The starting design is an antibody Fv modelled against a LysR substrate-binding domain-containing protein from an unclassified Sphingobacterium. Its heavy chain lies along one short stretch of the target and reaches its third loop toward a glutamate, while its light chain covers a neighbouring, largely charged patch. All structures and effects here come from computed models and scores, not from experiment.

Target, possibly one domain of the protein: MENGKLDLGIMRAPIYSNELLTTPLFEDPMVIVGPSQVEFNSINFFNESFISFNQKYASEYHRLVINTCNRMGFEPKIVHQSNSMSSILELVAQGLGLAVVPYSTIKQYPHLNLKIMKLEIMDSKTEVILVSNIKSKNSALGEFIACIQKEYIDFNAS

Starting design: VH: QVQLQESGPGLVKPSETLSLTCAVSGYSISDFYILGWIRQPPGKGLEWIGSIYPDGSTNYNPSLKSRVTISVDTSKNQFSLKLSSVTAADTAVYYCAGNGPGRVGLYNWGQGTLVTVSS VL: QSVLTQPPSVSAAPGQKVTISCSGSSSNLGKYGFSWYQQLPGTAPKRLIYDSKRRSSGIPDRFSGSKSGTSATLGITGLQTGDEADYYCGTFENPRTWVFGGGTKLEIK

The predicted pose of the binder on its target:
Amino acid sequence: MENGKLDLGIMRAPIYSNELLTTPLFEDPMVIVGPSQVEFNSINFFNESFISFNQKYASEYHRLVINTCNRMGFEPKIVHQSNSMSSILELVAQGLGLAVVPYSTIKQYPHLNLKIMKLEIMDSKTEVILVSNIKSKNSALGEFIACIQKEYIDFNAS
Amino acid sequence: QVQLQESGPGLVKPSETLSLTCAVSGYSISDFYILGWIRQPPGKGLEWIGSIYPDGSTNYNPSLKSRVTISVDTSKNQFSLKLSSVTAADTAVYYCAGNGPGRVGLYNWGQGTLVTVSS
Amino acid sequence: QSVLTQPPSVSAAPGQKVTISCSGSSSNLGKYGFSWYQQLPGTAPKRLIYDSKRRSSGIPDRFSGSKSGTSATLGITGLQTGDEADYYCGTFENPRTWVFGGGTKLEIK
């Protein structure tokens, strides 16, 4: 985006750049995910191993995971940190632990056999944003962004 | 339509063990994530006694920990409280409570039972 | 001495509003969400608020909750005579230990 080759991108907040504008698309609640055979009503989360993003590379997501668990009334035991969502979810599917992830990310890995526990705390979430170049001269960009925003609003309302 | 109901002797002598049972109806006790006991001395506030999780592990109020045992009997759909070596200070209304996975705190409460410790 | 301090009582007229405070004395108390319980005379506590600001199912929006640091506030607007009760805040003192505030009696004039 900042190298001038792209007018628009989609990613998760936050972004820190003087040359980028951000436009919110939707909010994506956090869930607990486990291997497909997990019985969430037969475990104690204090005793379970959790897999999360590397704190040094994804400090905001790490903080969100810790805060989510604290608000659910426990401290997670993070036993492994990974740099990718695919690695986290693959380790969970293999039975090596639980994870706290955005709900929509699970749809990207339908081949993994995972079990989801939705949480009462629905404001534990990530924000998905459109990112555009603040100096863009493409006059159609504003209308295109509005169209994308409307598509996500209409989908969520149905 | 989850209902919790405390039962047990309403009168316990000093130095004996207070023993209460909470029966769960309208829901399987194995589907709760957290089950707990709370008490309220007459005219006073609520005091958390302890909680039990599905794996059988417990957390107890540190001021009571040496005297408290909480256990679950899934075959009877019940869980219980034992408080040993009681004194008059243990006179209270005793409540059981619980909640399912993915929920926060103790949402479902029993109606409470008064236990009086008197010689 | 409770680690969560509430005023012993508050009073207001029907139709007015009231706030009930819950002040924490430990730095750990701001880490977890607060719950609020209503105890009508002769009844078991009923959860009004969880996670500091979320209403339990069936609780009208005239009940609200908020958190600031290690402290929490319950707000009640449009007071009704049926709101006369004891109100308790609760939270984790640490991840394995729950604590209640001392309770606040709400009197409706």
């Amino acid at each position: 985006m900042e190298n001038g080759k792209l007018d628009l991108g989609i990613m998760r907040a936050p972004i820190y750049s003087n040359e980028l504008l951000t436009t919110p698309l939707f909010e994506d609640p956090m869930v607990i995910v486990g291997p497909s055979q997990v019985e969430f009503n037969s475990i104690n989360f204090f005793n379970e191993s959790f897999i999360s993003f590397n704190q040094k590379y994804a400090s905001e997501y790490h903080r969100l995971v810790i805060n989510t668990c604290n608000r659910m009334g426990f401290e997670p035991k993070i036993v492994h940190q990974s740099n990718s969502m695919s690695s986290i979810l693959e380790l969970v599917a293999q039975g090596l632990g639980l994870a706290v992830v955005p709900y929509s990310t699970i749809k990207q890995y339908p081949h993994l056999n995972l079990k989801i526990m939705k949480l009462e705390i629905m404001d534990s979430k990530t924000e998905v944003i459109l990112v555009s170049n603040i100096k863009s001269k493409n006059s159609a960009l504003g209308e295109f962004i509005a169209c994308i925003q409307k598509e996500y609003i209409d989908f969520n309302a149905s | 339509q989850v209902q919790l109901q405390e039962s047990g002797p309403g009168l316990v002598k000093p130095s004996e063990t207070l023993s209460l049972t909470c029966a769960v109806s309208g829901y399987s006790i194995s589907d709760f994530y957290i089950l707990g006991w709370i008490r309220q001395p007459p005219g006073k506030g609520l005091e958390w006694i302890g909680s039990i999780y599905p794996d059988g592990s417990t957390n107890y109020n540190p001021s009571l920990k040496s005297r408290v045992t909480i256990s679950v009997d899934t075959s009877k759909n019940q869980f219980s409280l034992k408080l040993s070596s009681v004194t008059a200070a243990d006179t209270a209304v005793y409540y059981c409570a619980g909640n399912g996975p993915g929920r926060v705190g103790l949402y479902n409460w029993g109606q409470g039972t008064l236990v009086t410790v008197s010689s | 001495q409770s680690v969560l301090t509430q005023p012993p009582s508050v009073s207001a007229a029907p139709g007015q509003k009231v706030t009930i405070s819950c002040s924490g004395s430990s730095s750990n108390l701001g880490k977890y969400g607060f719950s609020w319980y209503q105890q009508l005379p002769g009844t078991a506590p009923k959860r009004l608020i969880y996670d500091s600001k979320r209403r339990s199912s069936g609780i009208p929006d005239r009940f609200s909750g908020s958190k600031s640091g290690t402290s929490a506030t319950l707000g009640i607007t449009g007071l009704q005579t049926g709101d006369e009760a004891d109100y308790y805040c609760g939270t984790f003192e640490n991840p394995r230990t729950w604590v209640f505030g001392g309770g606040t009696k709400l009197e409706i004039k």

Binder residues carry H: or L: for the heavy or light chain, and target residues have no prefix. Numbering is sequential along each chain. Each mutant is compared with the template, the best design so far.

## Mutant 1

What does tyrosine in place of H:Gly102 do?

Prediction: Affinity is lower. This CDR-H3 glycine forms a backbone-to-backbone hydrogen bond with Glu120, an approach that may leave no room for a ring. The mutant has no reliable pose, so its contacts are unknown.

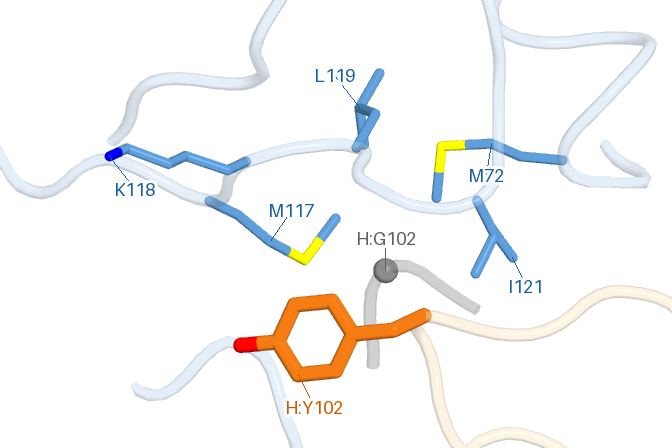
Tyrosine in place of H:Gly102 near Met117, Lys118 and Leu119, with the old side chain gray, the new one orange and target residues blue. Only one of the repeated predictions is pictured each time, with dashes for its possible hydrogen bonds; the text follows the consensus of the predictions, so the two can differ.

## Mutant 2

How does phenylalanine in place of H:Tyr33 fare?

Prediction: It diminishes binding. The CDR-H1 tyrosine rests against Phe45 and hydrogen-bonds to its backbone. Phenylalanine lacks only the hydroxyl, which suggests that this group matters, although the mutant cannot be placed with confidence.

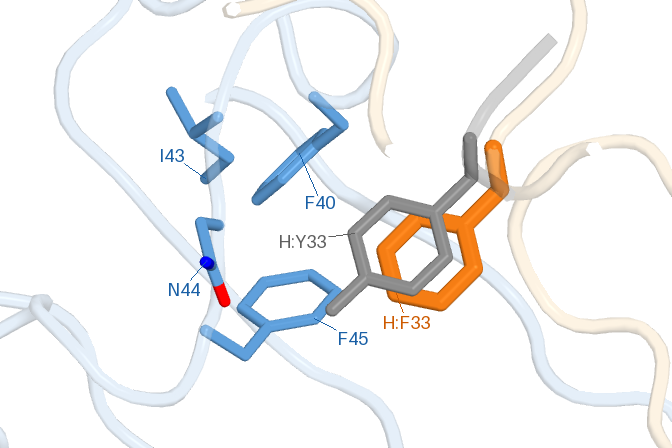
Phenylalanine in place of H:Tyr33, beside Ile43, Asn44 and Phe45.

## Mutant 3

What follows from serine in place of H:Pro54?

Prediction: The substitution is tolerated, with little change. The CDR-H2 proline touches Asn41, Ser42 and Ile43. Serine hydrogen-bonds to the backbone of all three and still touches the first two, while H:Asp55 gains contact with Ile43. The new bonds may only repay the loss of proline's rigidity. The template stays.

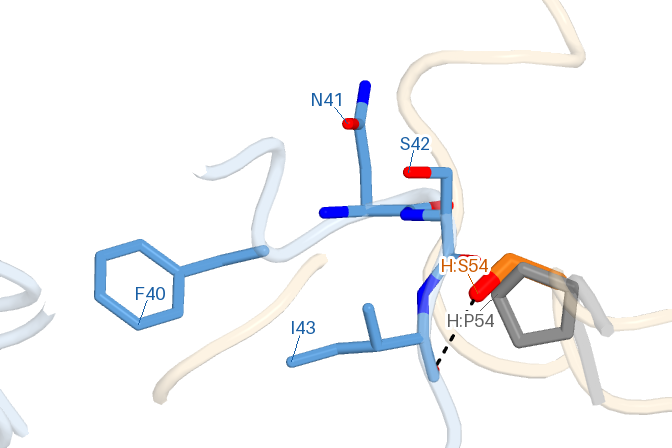
Serine in place of H:Pro54, beside Asn41, Ser42 and Ile43.

## Mutant 4

And leucine in place of H:Tyr53?

Prediction: The effect is about neutral. Tyrosine lies against Asn44, which leucine only grazes. H:Asp55 gains a hydrogen bond to Asn44 and H:Pro54 loses contact with Ile43, so gains and losses may cancel. The template is kept.

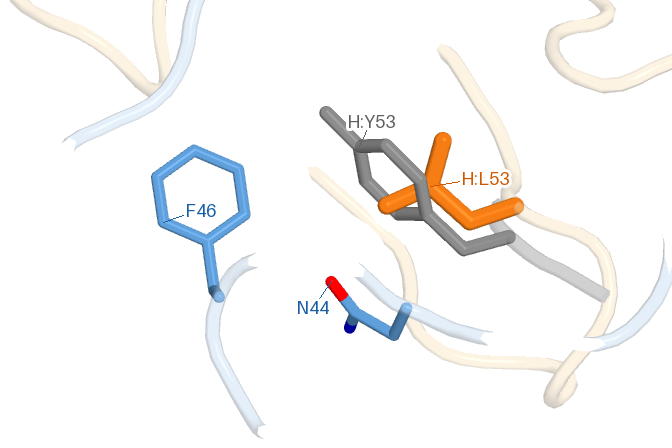
Leucine in place of H:Tyr53, near Asn44 and Phe46.

## Mutant 5

What happens with histidine in place of H:Pro54, valine in place of H:Pro101 and alanine in place of L:Gly33?

Prediction: Affinity is higher, and this mutant becomes the template. Histidine hydrogen-bonds to the Asn41 backbone but no longer reaches Ile43. Valine keeps proline's contacts with Phe40, Asn41 and Met117 and adds Phe45, a mostly nonpolar setting that suits its branched side chain. Alanine touches Arg71 and forms a backbone hydrogen bond with it, where glycine had no steady contact.

Elsewhere, H:Val104 gains contacts with Glu120 and Ile121, and L:Asp51 bonds to the Met122 backbone. H:Ser30 and H:Asp31 lose their bonds to Asn41, and H:Tyr53 leaves Asn44. No single substitution can take the credit.

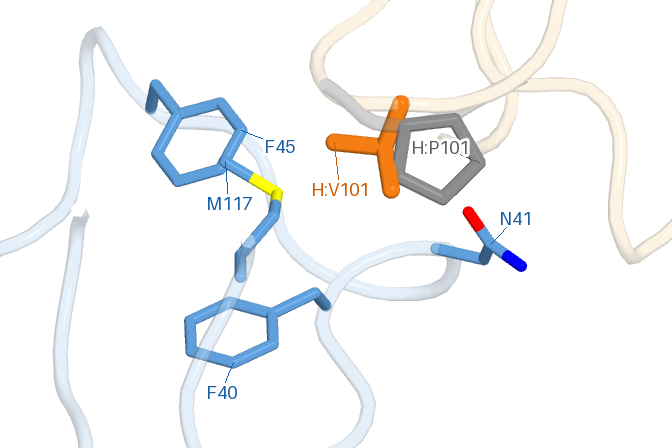
Valine in place of H:Pro101, among Phe40, Asn41, Phe45 and Met117.

## Mutant 6

What about glutamate in place of both H:Val101 and L:Lys53, with threonine in place of L:Pro95?

Prediction: The effect is strongly negative, and the pose is uncertain. One glutamate would bring charge into valine's nonpolar site, and the other would face Asp123, lysine's salt-bridge partner. Threonine replaces a ring that rests on Phe46. Any of these could contribute.

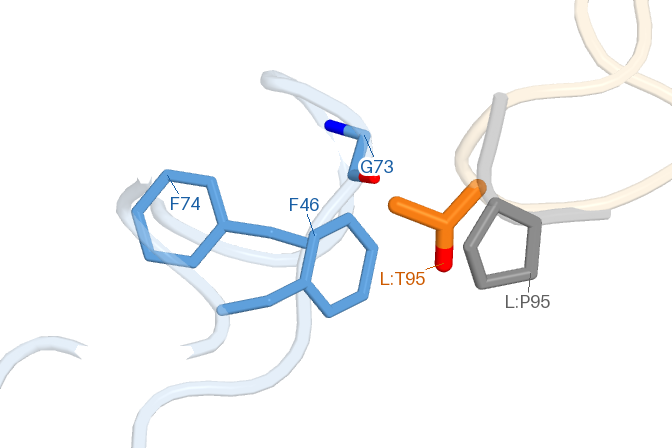
Threonine in place of L:Pro95, laid onto the template's pose near Phe46, Gly73 and Phe74.

## Mutant 7

How does tyrosine in place of L:Arg96 compare?

Prediction: It is far inferior by the score, with no dependable pose. The CDR-L3 arginine lies against Phe46. A ring might seem a natural partner for another ring, but arginine's flexibility or charge may be what fits here.

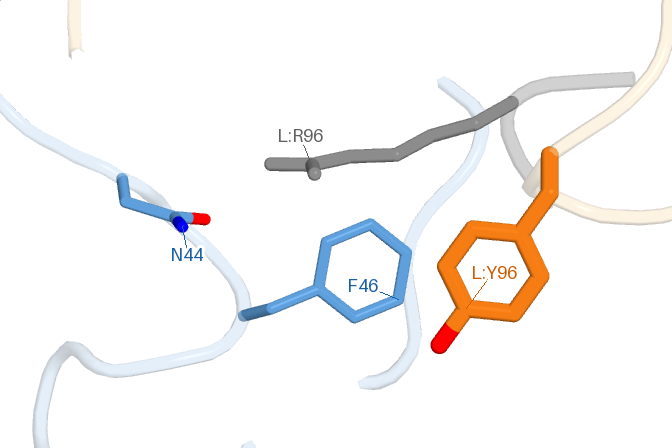
Tyrosine in place of L:Arg96, laid onto the template's pose near Asn44 and Phe46.

## Mutant 8

What does phenylalanine in place of L:Arg96 do?

Prediction: It sharply diminishes binding, and the pose is again unresolved. Since both aromatic residues fare badly, tyrosine's hydroxyl is unlikely to be the cause. Arginine's lone contact with Phe46 does not readily explain so large an effect.

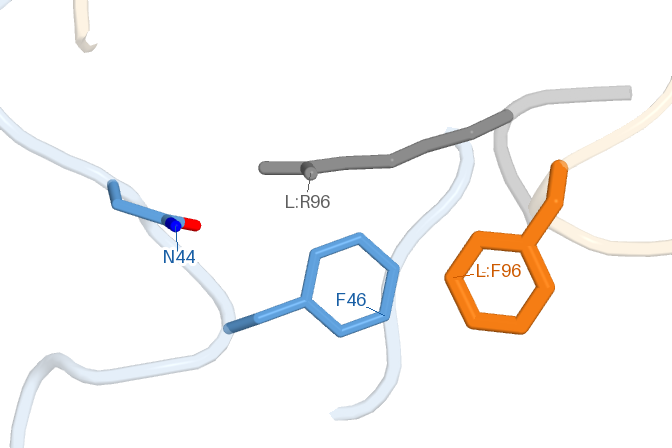
Phenylalanine in place of L:Arg96, laid onto the template's pose near Asn44 and Phe46.

## Mutant 9

What comes of aspartate in place of L:Tyr50, tyrosine in place of L:Asp51 and leucine in place of L:Phe92?

Prediction: The set is very damaging, and no clear pose emerges. It would put an acid where tyrosine touches Glu120, remove L:Asp51's salt bridge with Arg71 and shrink the side chain covering Gly73. Their shares cannot be separated.

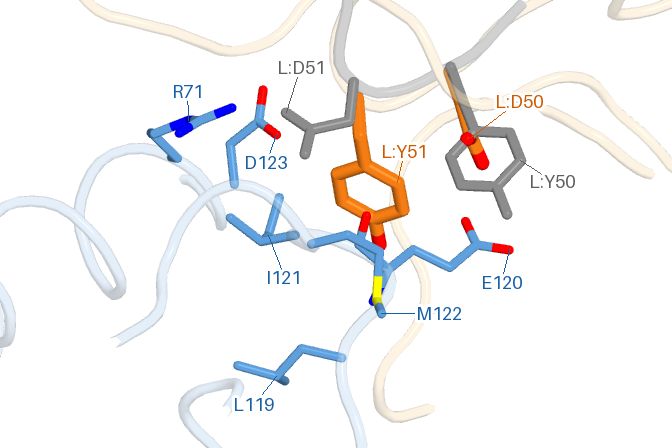
Aspartate in place of L:Tyr50 and tyrosine in place of L:Asp51, laid onto the template's pose near Arg71, Glu120 and Asp123.

## Mutant 10

What is the effect of arginine in place of L:Lys31, glutamate in place of L:Asp51 and isoleucine in place of L:Pro95?

Prediction: Affinity is much lower, with the placement in doubt. Charges are preserved, but longer side chains may misalign the salt bridges to Glu75 and Arg71. Losing the proline beside Phe46 could also reshape CDR-L3.

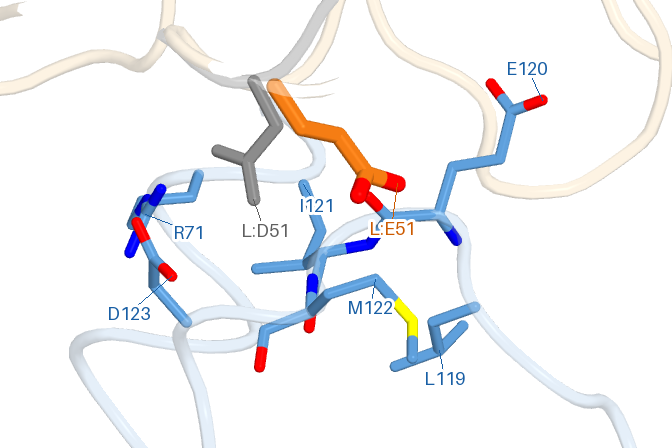
Glutamate in place of L:Asp51, laid onto the template's pose near Arg71, Ile121 and Asp123.

## Mutant 11

How do leucine in place of H:Phe32, glutamate in place of H:Asp55 and tyrosine in place of H:Gly102 fare together?

Prediction: They are far inferior by the score and give no trustworthy pose. In the template, H:Phe32 only brushes Asn41 and H:Asp55 hydrogen-bonds to Asn44. Tyrosine at H:102 is a likely contributor, being unfavorable alone in mutant 1.

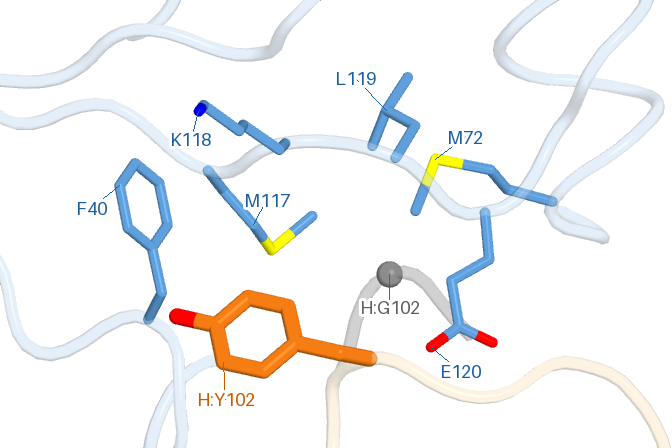
Tyrosine in place of H:Gly102, near Met117, Leu119 and Glu120.

## Mutant 12

What about isoleucine in place of H:Arg103, arginine in place of L:Tyr32 and glycine in place of L:Ala33?

Prediction: The effect is heavily negative, and the pose is unsettled. Isoleucine cannot keep arginine's salt bridge with Glu120. The other substitutions remove a ring from Asn70 and Gly73 and a methyl group from Arg71, so several losses may add up.

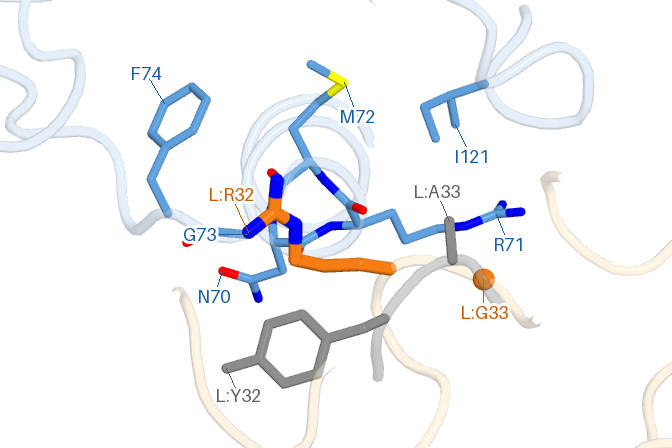
Arginine in place of L:Tyr32 and glycine in place of L:Ala33, laid onto the template's pose near Asn70, Arg71 and Gly73.

## Mutant 13

What happens with histidine in place of H:Gly102, glutamine in place of L:Ala33 and arginine in place of L:Asp51?

Prediction: Binding is greatly diminished, with no convincing pose. Two small residues whose backbones bond to the target become larger and may crowd it. Arginine at L:51 would also meet a like charge in Arg71.

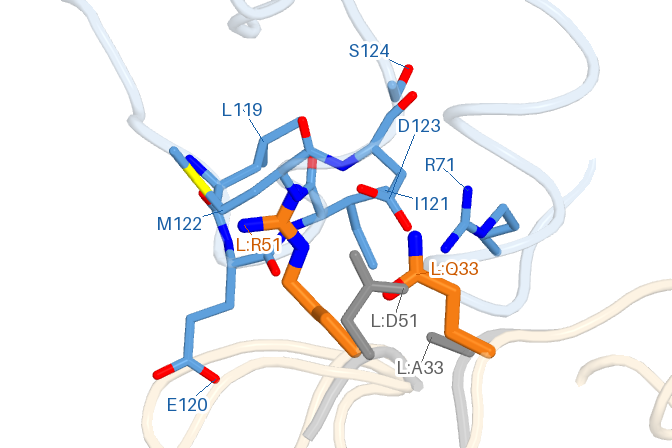
Arginine in place of L:Asp51 and glutamine in place of L:Ala33, laid onto the template's pose near Arg71, Ile121 and Asp123.

## Mutant 14

And aspartate in place of H:Tyr33, glutamine in place of H:Asp55 and leucine in place of L:Pro95?

Prediction: The combination is severely damaging and cannot be reliably positioned. It replaces the rings lying on Phe45 and Phe46 and alters a hydrogen-bond partner of Asn44. Losing that nonpolar fit is a plausible cause, though no substitution is isolated.

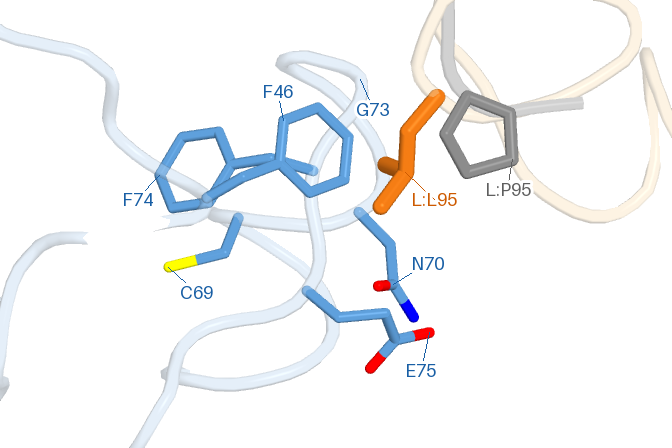
Leucine in place of L:Pro95, laid onto the template's pose near Phe46, Gly73 and Glu75.

## Mutant 15

What does tyrosine in place of L:Lys31 do?

Prediction: Affinity is far lower, and the pose is doubtful. The CDR-L1 lysine touches Asn70 and forms a salt bridge with Glu75. Uncharged tyrosine cannot replace that pairing, which probably accounts for much of the loss.

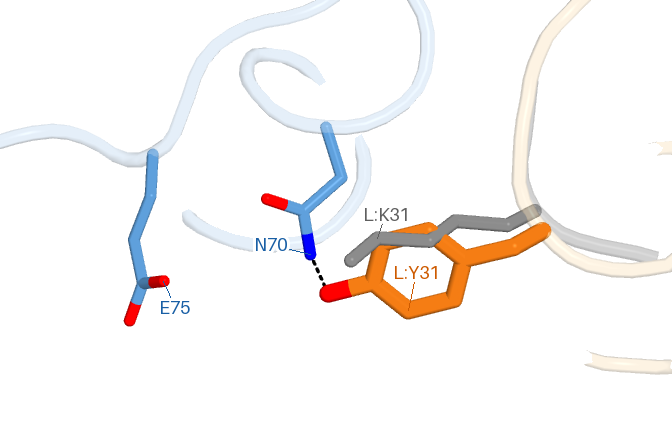
Tyrosine in place of L:Lys31, near Asn70 and Glu75.

## Mutant 16

How does serine in place of H:His54 compare?

Prediction: It is advantageous and joins the template. Serine keeps the hydrogen bond to the Asn41 backbone and the contact with Ser42, packs less against Asn41, and adds a bond to the Ile43 backbone. A small hydroxyl may reach these groups more easily than histidine can. Serine only matches proline in mutant 3, so the comparison residue and the surroundings matter.

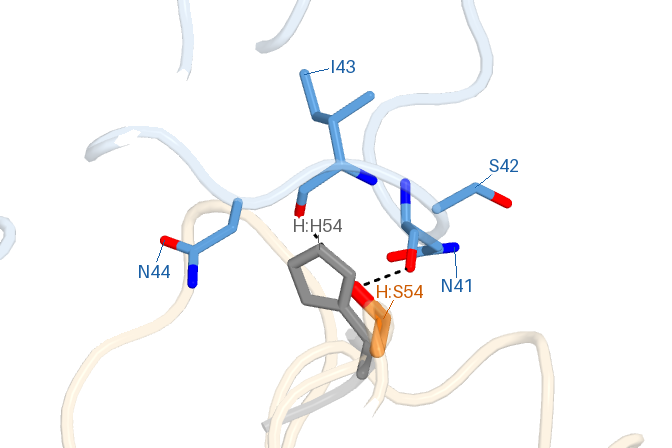
Serine in place of H:His54, beside Asn41, Ser42 and Ile43.

## Mutant 17

What follows from tyrosine in place of H:Asp55?

Prediction: It boosts binding greatly and is carried forward. Aspartate touches and hydrogen-bonds to Asn44, whereas tyrosine lies across both Ile43 and Asn44. The backbones of H:Ser30 and H:Phe32 gain bonds to Asn41, and H:Tyr33 gains contact with it. H:Ser54 gives up Ser42 and Ile43, and H:Ser57 loses its bond to Asn44. Broader packing and a better-seated CDR-H1 appear to outweigh these losses.

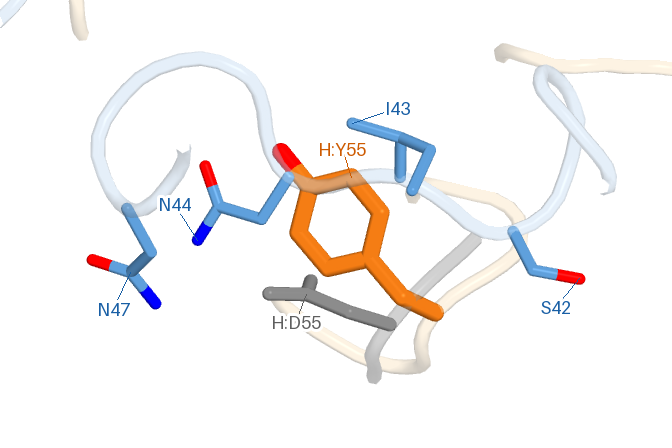
Tyrosine in place of H:Asp55, beside Ile43, Asn44 and Asn47.

## What the predictions favor

Mutant 17 is the best design, with a confidently modelled interface and predicted affinity far above the start. It carries H:Ser54, H:Tyr55, H:Val101 and L:Ala33.

Final design: VH: QVQLQESGPGLVKPSETLSLTCAVSGYSISDFYILGWIRQPPGKGLEWIGSIYSYGSTNYNPSLKSRVTISVDTSKNQFSLKLSSVTAADTAVYYCAGNGVGRVGLYNWGQGTLVTVSS VL: QSVLTQPPSVSAAPGQKVTISCSGSSSNLGKYAFSWYQQLPGTAPKRLIYDSKRRSSGIPDRFSGSKSGTSATLGITGLQTGDEADYYCGTFENPRTWVFGGGTKLEIK

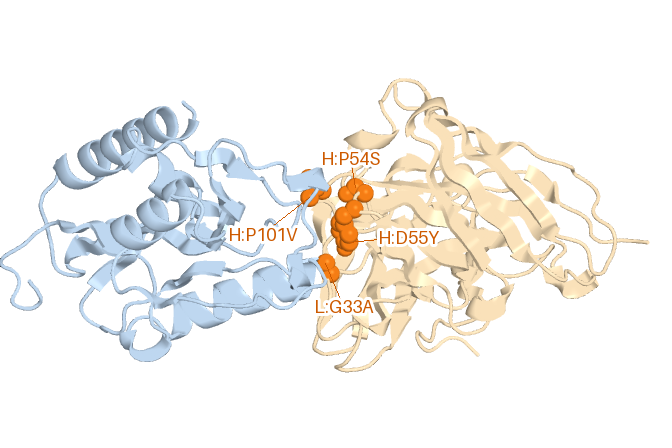
The whole final complex, with the target pale blue, the binder pale orange and side chains that differ from the start as orange spheres.

On the heavy chain, the predictions favor tyrosine at H:33 against Phase-neighbouring Asn41 and Phe45, a small hydrogen-bonding residue at H:54 and an aromatic ring at H:55 over Ile43 and Asn44. Valine at H:101 suits the patch of Phe40, Phe45 and Met117, though it is never tested alone. Glycine at H:102 lets the backbone meet Glu120.

On the light chain, they favor complementary charges: L:Lys31 with Glu75, L:Arg47 with Glu120, L:Asp51 with Arg71 and L:Lys53 with Asp123. Of these, only L:Lys31 is tested singly. Alanine fits at L:33 beside Arg71, and proline at L:95 beside Phe46.

The clearest things to avoid are a bulky ring at H:102, loss of the hydroxyl at H:33, and aromatic replacements for L:Lys31 or L:Arg96. The combined mutants also argue, less directly, against charge in the nonpolar patch and against disturbing the salt bridges.